User: The target is a bacterial DUF3768 domain-containing protein, and the binder is an antibody Fv. Where do they meet?

Target: MSHDTDLIRSLNDDLRKHLIGGGAVMTPGVAALGQSFVERAVKTLAAFDDFHHANDPHQEHDMGVFEIDGHALMFKIDYYDKTLQYHSPDPANPKVTERVITLMLAEEY

Starting Fv: VH: QVQLVQSGAEVKKPGASVKVSCKASGYTFDYYFLHWVRQAPGQGLEWMGYIIISGDFTKYNEKFKGKATMTSDTSASTAYMELSSLRSDDTAVYYCARLPHRSKDRDYWGQGTTVTVSS VL: DIVMTQSPSTLSASVGDRVTITCKASQSIRYYLAWYQQKPGKAPKLLISDAGTLHSGVPSRFSGSGSGTEFTLTISSLQPDDFATYFCQQSILSPFTFGQGTKLEIK

The predicted pose of the binder on its target:
């Protein structure tokens, strides 16, 4: 596992667990399910650990799917450049990366 | 060793139905998304929809709602697509695929299943 | 639906040529654009993701560029193995539509 992979995973974990080091976005479908649901979804997101080589082949912890109250939810972390127009030139480097986590209903993806 | 192996070619008459299978090996079934893509003879690729295996959730291209039904059997590591009320313009090669959701993701495609609908 | 329009539909070229294929989106897709190669009787194969990220094992003569609504695939020095049909696909919003394809033929 490369040093860059370890850095990317650490930055992604910080964003997922603590909502720090990047932007966080919730889709309208998640928000519409109400404050109590959203709070539980954010807690479940922070606790998410179902990563294995089949669903996380790059070991970056940048995507996952989980269920709350019969709703399939998904998170995805994207690595933008600072203009939000292109993929980051170096996802391991926060100075050139705008990291964004999106929490959505699977049906919205 | 990721492989997607599809069921064999089918010849059907108009009005019949067909169920195409896509068996995964090498951990592809634990990956979240399995897509279906069709290609009519001499034509381009057309995205039909996906299924999220672990969540048993499906998303369809609106064009194929009512025509296609996507399901899975996790215990058999197999996804299915059933086409109903077949017409001659349903004649195509149908692919199952793991398509990329991340820049580093590798694509994996089944070999394709030819469905021919003729009177 | 986001319409993806490729040009040209057919391109004749010789080994060693530099070729460029264009893909236009009907609305912004930022960088969420992939390029596939397909040979007759075979499933498509991913070449480039996120507009410009070269997939592992793909020759470096392939490159992609663009963002927003206009994207290009470039082959810097065409090889015999490159005669195939090429498709772009957007992945920002379902349905995840493909371009109609560009057939690259030997001249």
């Amino acid at each position: 596992m490369s040093h860059d992979t370890d850095l990317i995973r650490s930055l992604n974990d910080d964003l997922r667990k603590h909502l720090i080091g990047g932007g966080a976005v919730m889709t309208p479908g998640v928000a519409a399910l109400g404050q109590s649901f959203v709070e539980r979804a954010v807690k479940t997101l922070a606790a998410f650990d179902d990563f294995h080589h089949a669903n996380d082949p790059h070991q970056e912890h940048d995507m996952g799917v989980f269920e709350i109250d019969g709703h399939a939810l998904m998170f995805k972390i994207d690595y933008y450049d600072k203009t939000l127009q292109y993929h980051s030139p170096d996802p391991a480097n926060p100075k050139v990366t705008e990291r964004v986590i999106t929490l959505m209903l699977a049906e919205e993806y | 060793q990721v492989q997607l192996v599809q069921s064999g070619a089918e010849v059907k008459k108009p009005g019949a139905s067909v169920k195409v299978s896509c068996k995964a090996s090498g951990y592809t079934f634990d990956y979240y998304f399995l897509h279906w893509v069709r290609q009519a003879p001499g034509q381009g690729l057309e995205w039909m929809g996906y299924i999220i295996i672990s969540g048993d959730f499906t998303k369809y291209n609106e064009k194929f709602k009512g025509k296609a039904t996507m399901t899975s059997d996790t215990s058999a590591s197999t996804a299915y697509m059933e086409l109903s009320s077949l017409r001659s313009d349903d004649t195509a090669v149908y692919y199952c695929a793991r398509l990329p959701h991340r820049s580093k993701d590798r694509d994996y495609w089944g070999q394709g299943t030819t469905v021919t609908v003729s009177s | 639906d986001i319409v993806m329009t490729q040009s040209p539909s057919t391109l004749s070229a010789s080994v060693g040529d530099r070729v460029t294929i264009t893909c236009k989106a009907s609305q912004s897709i930022r960088y969420y654009l992939a390029w596939y190669q397909q040979k007759p009787g075979k499933a498509p194969k991913l070449l480039i993701s996120d507009a410009g990220t070269l997939h592992s094992g793909v020759p470096s003569r392939f490159s992609g560029s663009g963002s927003g609504t206009e994207f290009t695939l470039t082959i810097s020095s065409l090889q015999p193995d490159d005669f195939a049909t090429y498709f772009c696909q957007q992945s920002i919003l379902s349905p995840f539509t493909f371009g109609q394809g560009t057939k690259l033929e030997i001249k």

Model: The site spans target strands bearing M63, V65 and Y80, loops around H58 and H87, and the chain's end at Y109. All structures and binding effects here are model predictions, not experimental findings.

Numbering is sequential along each chain. Binder residues are labelled heavy or light; unlabelled ones are the target's. Each step is compared with the template, the best design so far, and only improvements carry forward.

User: Identify the impact of light L93→K on binding.

Model: Predicted binding strength increases, making this the template. In CDR-L3, leucine has no stable target contact, and lysine only grazes Y109. Heavy S103 also gains packing against H87, but these contacts do not clearly explain the gain.

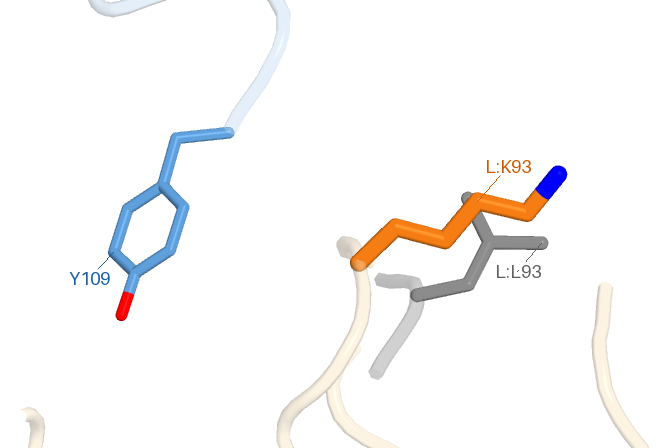
Light L93→K near Y109, with the old side chain gray, the new one orange and target residues blue. These views use one predicted model apiece and draw its polar contacts as dashes; a bond that most other predictions lack is treated as absent in the text.

User: Should I expect light Y31→R to change binding?

Model: Yes, much for the worse, by prediction. This CDR-L1 tyrosine rests against Y80, Y86 and H87, whereas arginine yields no reliably modelled complex. A flexible, charged side chain probably suits that aromatic cluster poorly.

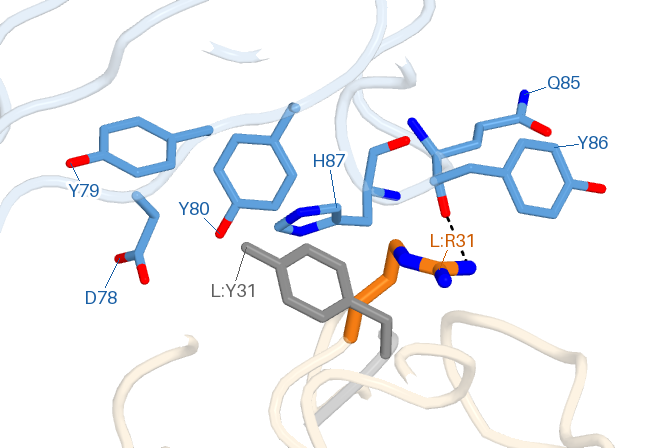
Light Y31→R with target Y80, Y86 and H87.

User: What is your best estimate for heavy D30→E with light Y32→K?

Model: The pair greatly weakens binding, by this estimate. Heavy D30 in CDR-H1 skims A54 and N55, while light Y32 in CDR-L1 hydrogen-bonds to D78 and Y80. The variant cannot be placed with confidence, and neither substitution can be blamed alone.

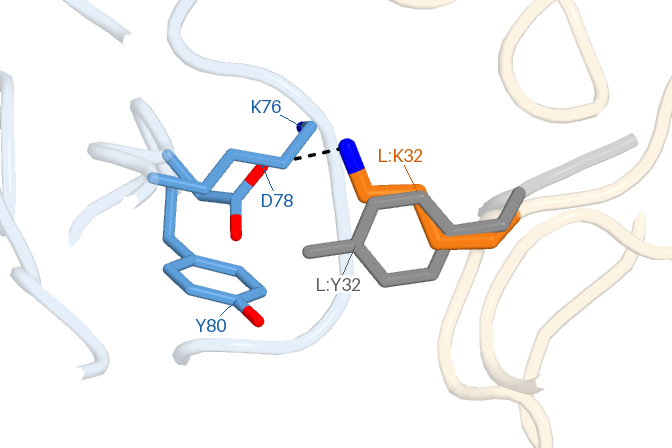
Light Y32→K with target K76, D78 and Y80.

User: What's the verdict on heavy Y32→F with heavy R102→S?

Model: Unfavorable: much weaker predicted binding. In CDR-H1, phenylalanine keeps the tyrosine's contact with N55 and adds M63. In CDR-H3, arginine forms a salt bridge with D62, hydrogen-bonds to the N55 backbone and lies against M63; serine offers only a hydrogen bond to D62. Losing arginine is the likelier cause, though this step does not isolate it.

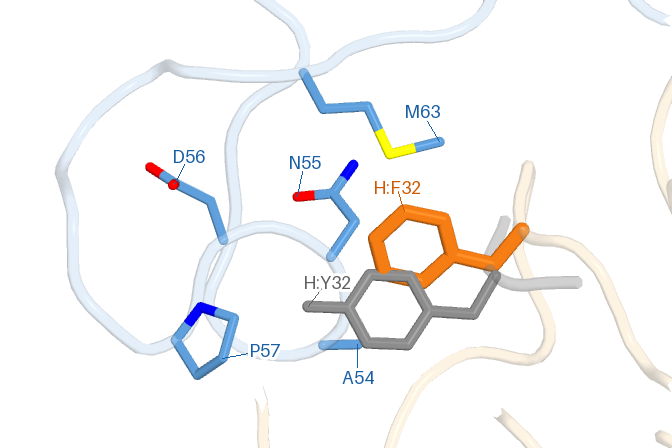
Heavy Y32→F with target N55 and M63.

User: Does heavy T28→A leave binding intact?

Model: Yes, essentially untouched in the model. This CDR-H1 threonine only brushes A54, and alanine makes no lasting contact, suggesting a peripheral position. Heavy Y31 slips off N55 at no evident cost.

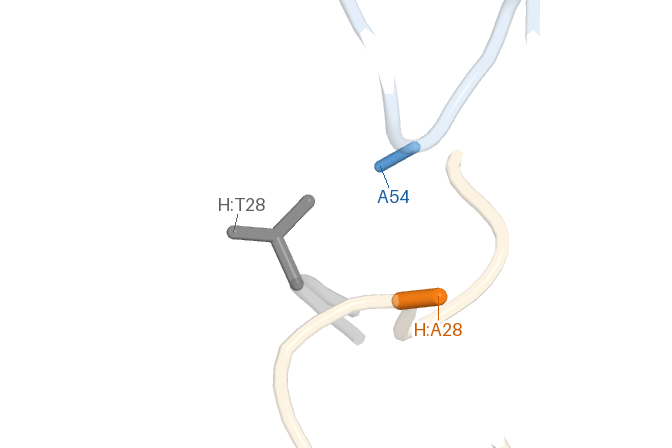
Heavy T28→A near target A54, with the old binder laid onto the new pose.

User: Is the target held more firmly with light R30→V and light Y32→K?

Model: Yes, more firmly by prediction, and both join the template. In CDR-L1, valine gives up arginine's hydrogen bond to Y80 but sits against Y80 and Q85. Lysine trades tyrosine's hydrogen bonds for a salt bridge with D78, despite the positive K76 nearby. Neither earns sole credit, but this lysine is evidently acceptable here, unlike in the earlier combination.

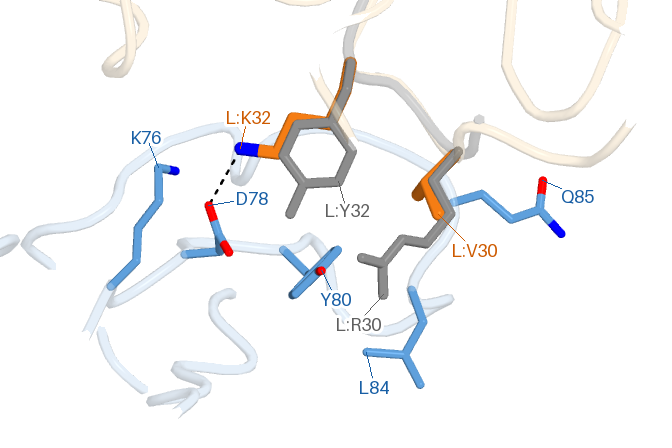
Light R30→V and light Y32→K with target K76, D78, Y80 and Q85.

User: What impact does heavy R102→H have?

Model: Computed binding strength decreases. Histidine hydrogen-bonds to E60 and still touches D62, but the salt bridge and the bond to the N55 backbone disappear. Neighboring heavy H101 also loses Y109. A shorter, mostly neutral ring seems a poor replacement for arginine.

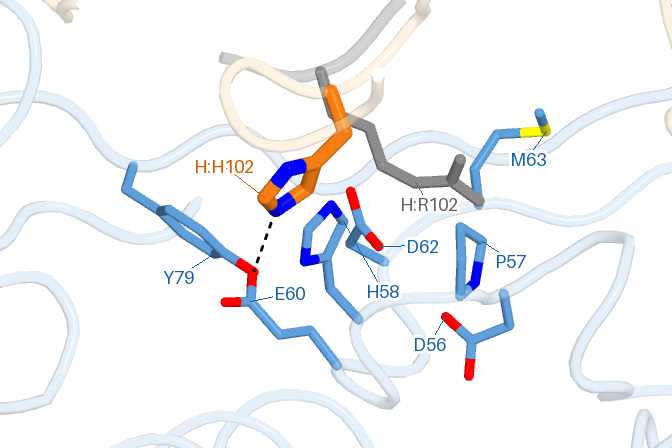
Heavy R102→H with target E60, D62 and M63.

User: Should I expect heavy R102→S alone to change binding?

Model: Yes, the predicted change is much for the worse. Serine hardly reaches D62, the arginine's network is gone, and heavy S103 loses its hydrogen bond to H87. Taken with histidine, this suggests the position needs both reach and positive charge.

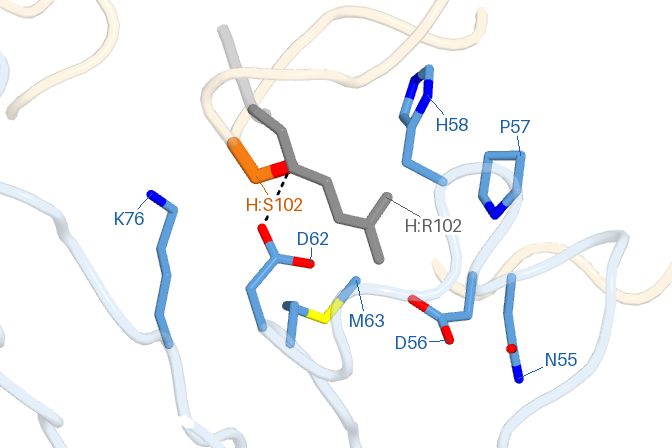
Heavy R102→S with target N55, D62 and M63.

User: Would you estimate that heavy Y31→M strengthens, weakens or preserves binding?

Model: Preserves it, by this estimate. The CDR-H1 tyrosine leans on P57, while methionine just grazes A54. New contacts elsewhere, including a hydrogen bond from heavy R98 to the A54 backbone, may compensate.

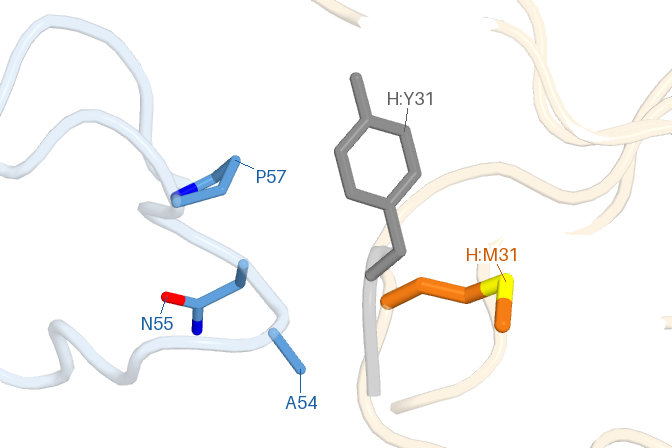
Heavy Y31→M with target A54 and P57.

User: What's the verdict on heavy F57→H?

Model: Indifferent: no real change is predicted. This CDR-H2 phenylalanine covers A72, A106 and E107. Histidine keeps A72 and hydrogen-bonds to E67, plausibly offsetting the lost packing.

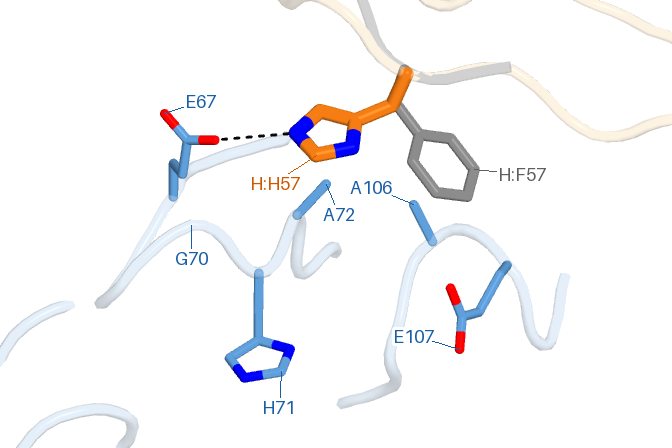
Heavy F57→H with target E67, A72, A106 and E107.

User: Does heavy I52→V leave binding intact?

Model: No, it severely impairs modelled binding. Isoleucine in CDR-H2 meets V65; the shorter valine meets A106 instead, and heavy Y32 loses its hydrogen bond to N55 and contact with G64. The V65 contact also vanishes harmlessly with heavy F57→H, so that loss alone cannot explain so large a drop.

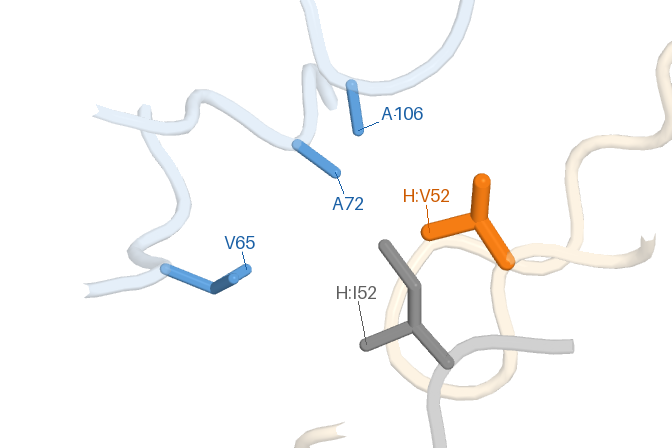
Heavy I52→V with target V65 and A106.

User: Does heavy F57→H with light Y31→N hold the target more firmly?

Model: No, far less firmly, by prediction. Histidine retains only A72. Asparagine retains only Y86, giving up tyrosine's contacts with Y80 and H87 and its hydrogen bond to the Y79 backbone. Since heavy F57→H alone is neutral, the light substitution is the likelier cause.

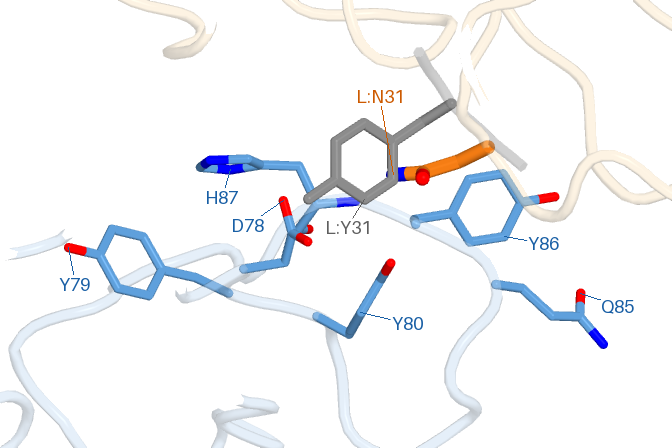
Light Y31→N with target Y79, Y80, Y86 and H87.

User: Identify the impact of light Y31→H.

Model: Predicted binding strength is about the same. Histidine loses the bond to Y79 but still nestles against Y80, Y86 and H87. Set beside arginine and asparagine, it suggests that an aromatic ring matters more here than the hydroxyl.

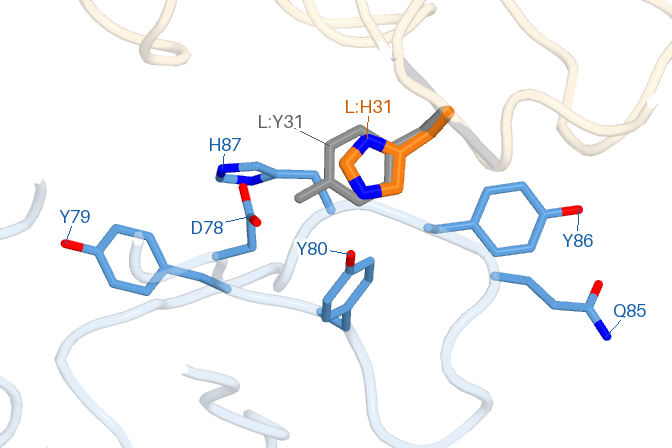
Light Y31→H with target Y79, Y80, Y86 and H87.

User: Should I expect heavy G55→L to change binding?

Model: Yes, for the better in the model, and it enters the template. Glycine at this CDR-H2 position makes no persistent contact, whereas leucine reaches V65, F66 and A72. Covering that hydrophobic strand surface probably supplies the gain.

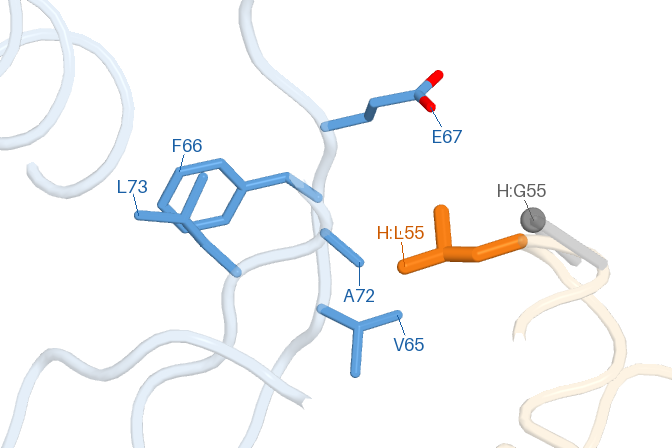
Heavy G55→L with target V65, F66 and A72.

User: What is your best estimate for heavy F33→Y?

Model: It weakens binding, by this estimate. The CDR-H1 phenylalanine fits among M63, M74 and Y109, and tyrosine loses M74. Its added hydroxyl may be too bulky or polar for this largely nonpolar spot.

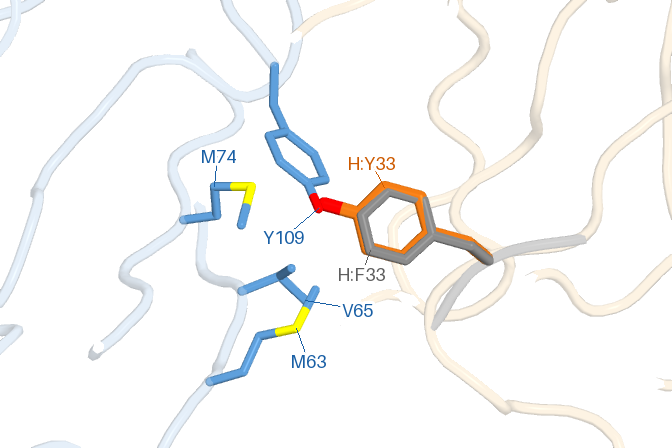
Heavy F33→Y with target M63, M74 and Y109.

User: What's the verdict on heavy Y50→W?

Model: Indifferent: no real change in computed binding. This CDR-H2 tyrosine hydrogen-bonds to the A106 backbone and touches Y109; tryptophan simply rests on A106. Hydrogen bonds gained elsewhere, to H58 and Y79, may balance the exchange.

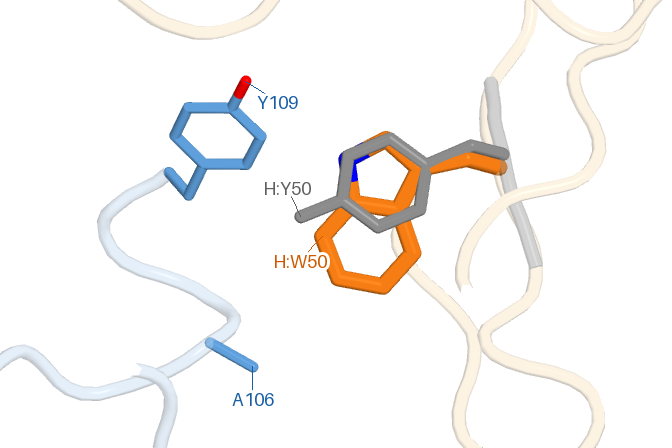
Heavy Y50→W with target A106 and Y109.

User: Do heavy S54→I and heavy L55→V leave binding intact?

Model: No, they impair predicted binding. At heavy position 54 in CDR-H2, serine and isoleucine alike only skim V65. Valine keeps leucine's contacts with V65 and A72 but misses F66. Its shorter reach may be responsible, though the two substitutions are not separated.

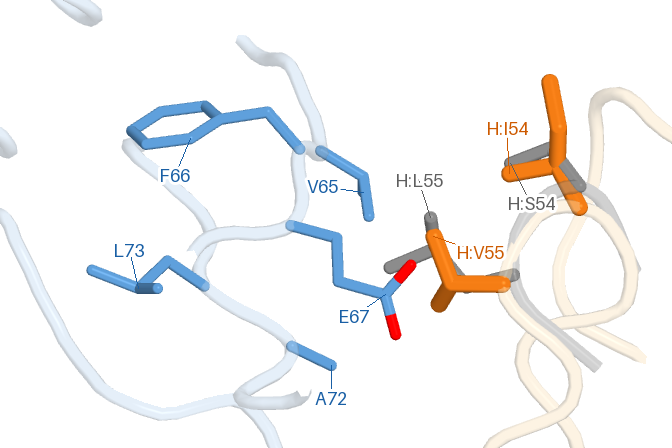
Heavy S54→I and heavy L55→V with target V65, F66 and A72.

User: Does heavy S103→A leave the target bound more firmly?

Model: No, about as firmly in the model, so the template stands. In CDR-H3, serine's hydrogen bond to H87 gives way to alanine packing against the same residue, apparently an even trade.

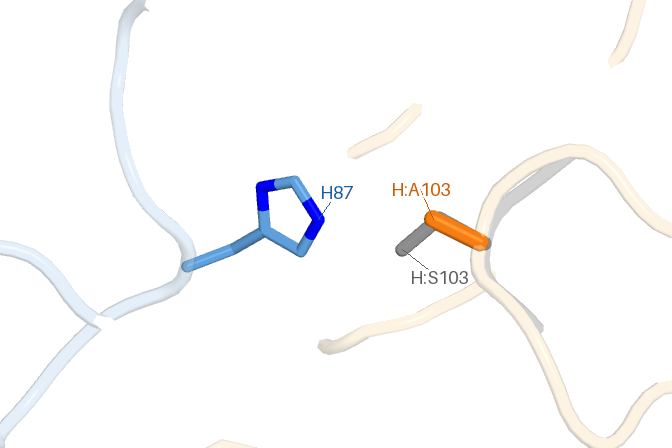
Heavy S103→A with target H87.

User: Which design is best overall?

Model: The one carrying light L93→K, light R30→V, light Y32→K and heavy G55→L. It is predicted to bind far better than the start, with a confidently modelled interface.

Final Fv: VH: QVQLVQSGAEVKKPGASVKVSCKASGYTFDYYFLHWVRQAPGQGLEWMGYIIISLDFTKYNEKFKGKATMTSDTSASTAYMELSSLRSDDTAVYYCARLPHRSKDRDYWGQGTTVTVSS VL: DIVMTQSPSTLSASVGDRVTITCKASQSIVYKLAWYQQKPGKAPKLLISDAGTLHSGVPSRFSGSGSGTEFTLTISSLQPDDFATYFCQQSIKSPFTFGQGTKLEIK

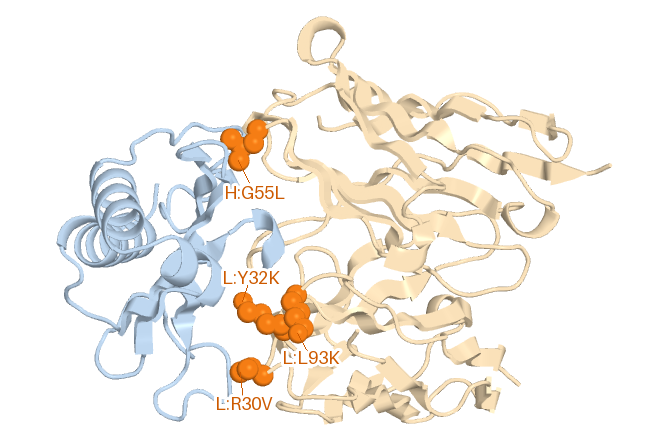
The whole final complex, with the target pale blue, the binder pale orange and side chains that differ from the start as orange spheres.

User: What does this target want from a binder?

Model: The predictions favor nonpolar side chains over the target's strands: phenylalanine at heavy 33 against M63 and M74, isoleucine at heavy 52 by V65, and leucine at heavy 55 reaching F66. They also favor a long, positive arginine at heavy 102 for D62, and an aromatic ring, tyrosine or histidine, at light 31 against Y80, Y86 and H87. Light V30 and light K32 help as a pair near Y80 and D78, while light K93 helps for unclear reasons.

Heavy positions 28, 31, 50, 57 and 103 tolerate the single substitutions tried. The predictions argue against shortening heavy I52, replacing heavy R102 with a shorter, uncharged residue, adding a hydroxyl to heavy F33, or removing the ring at light 31.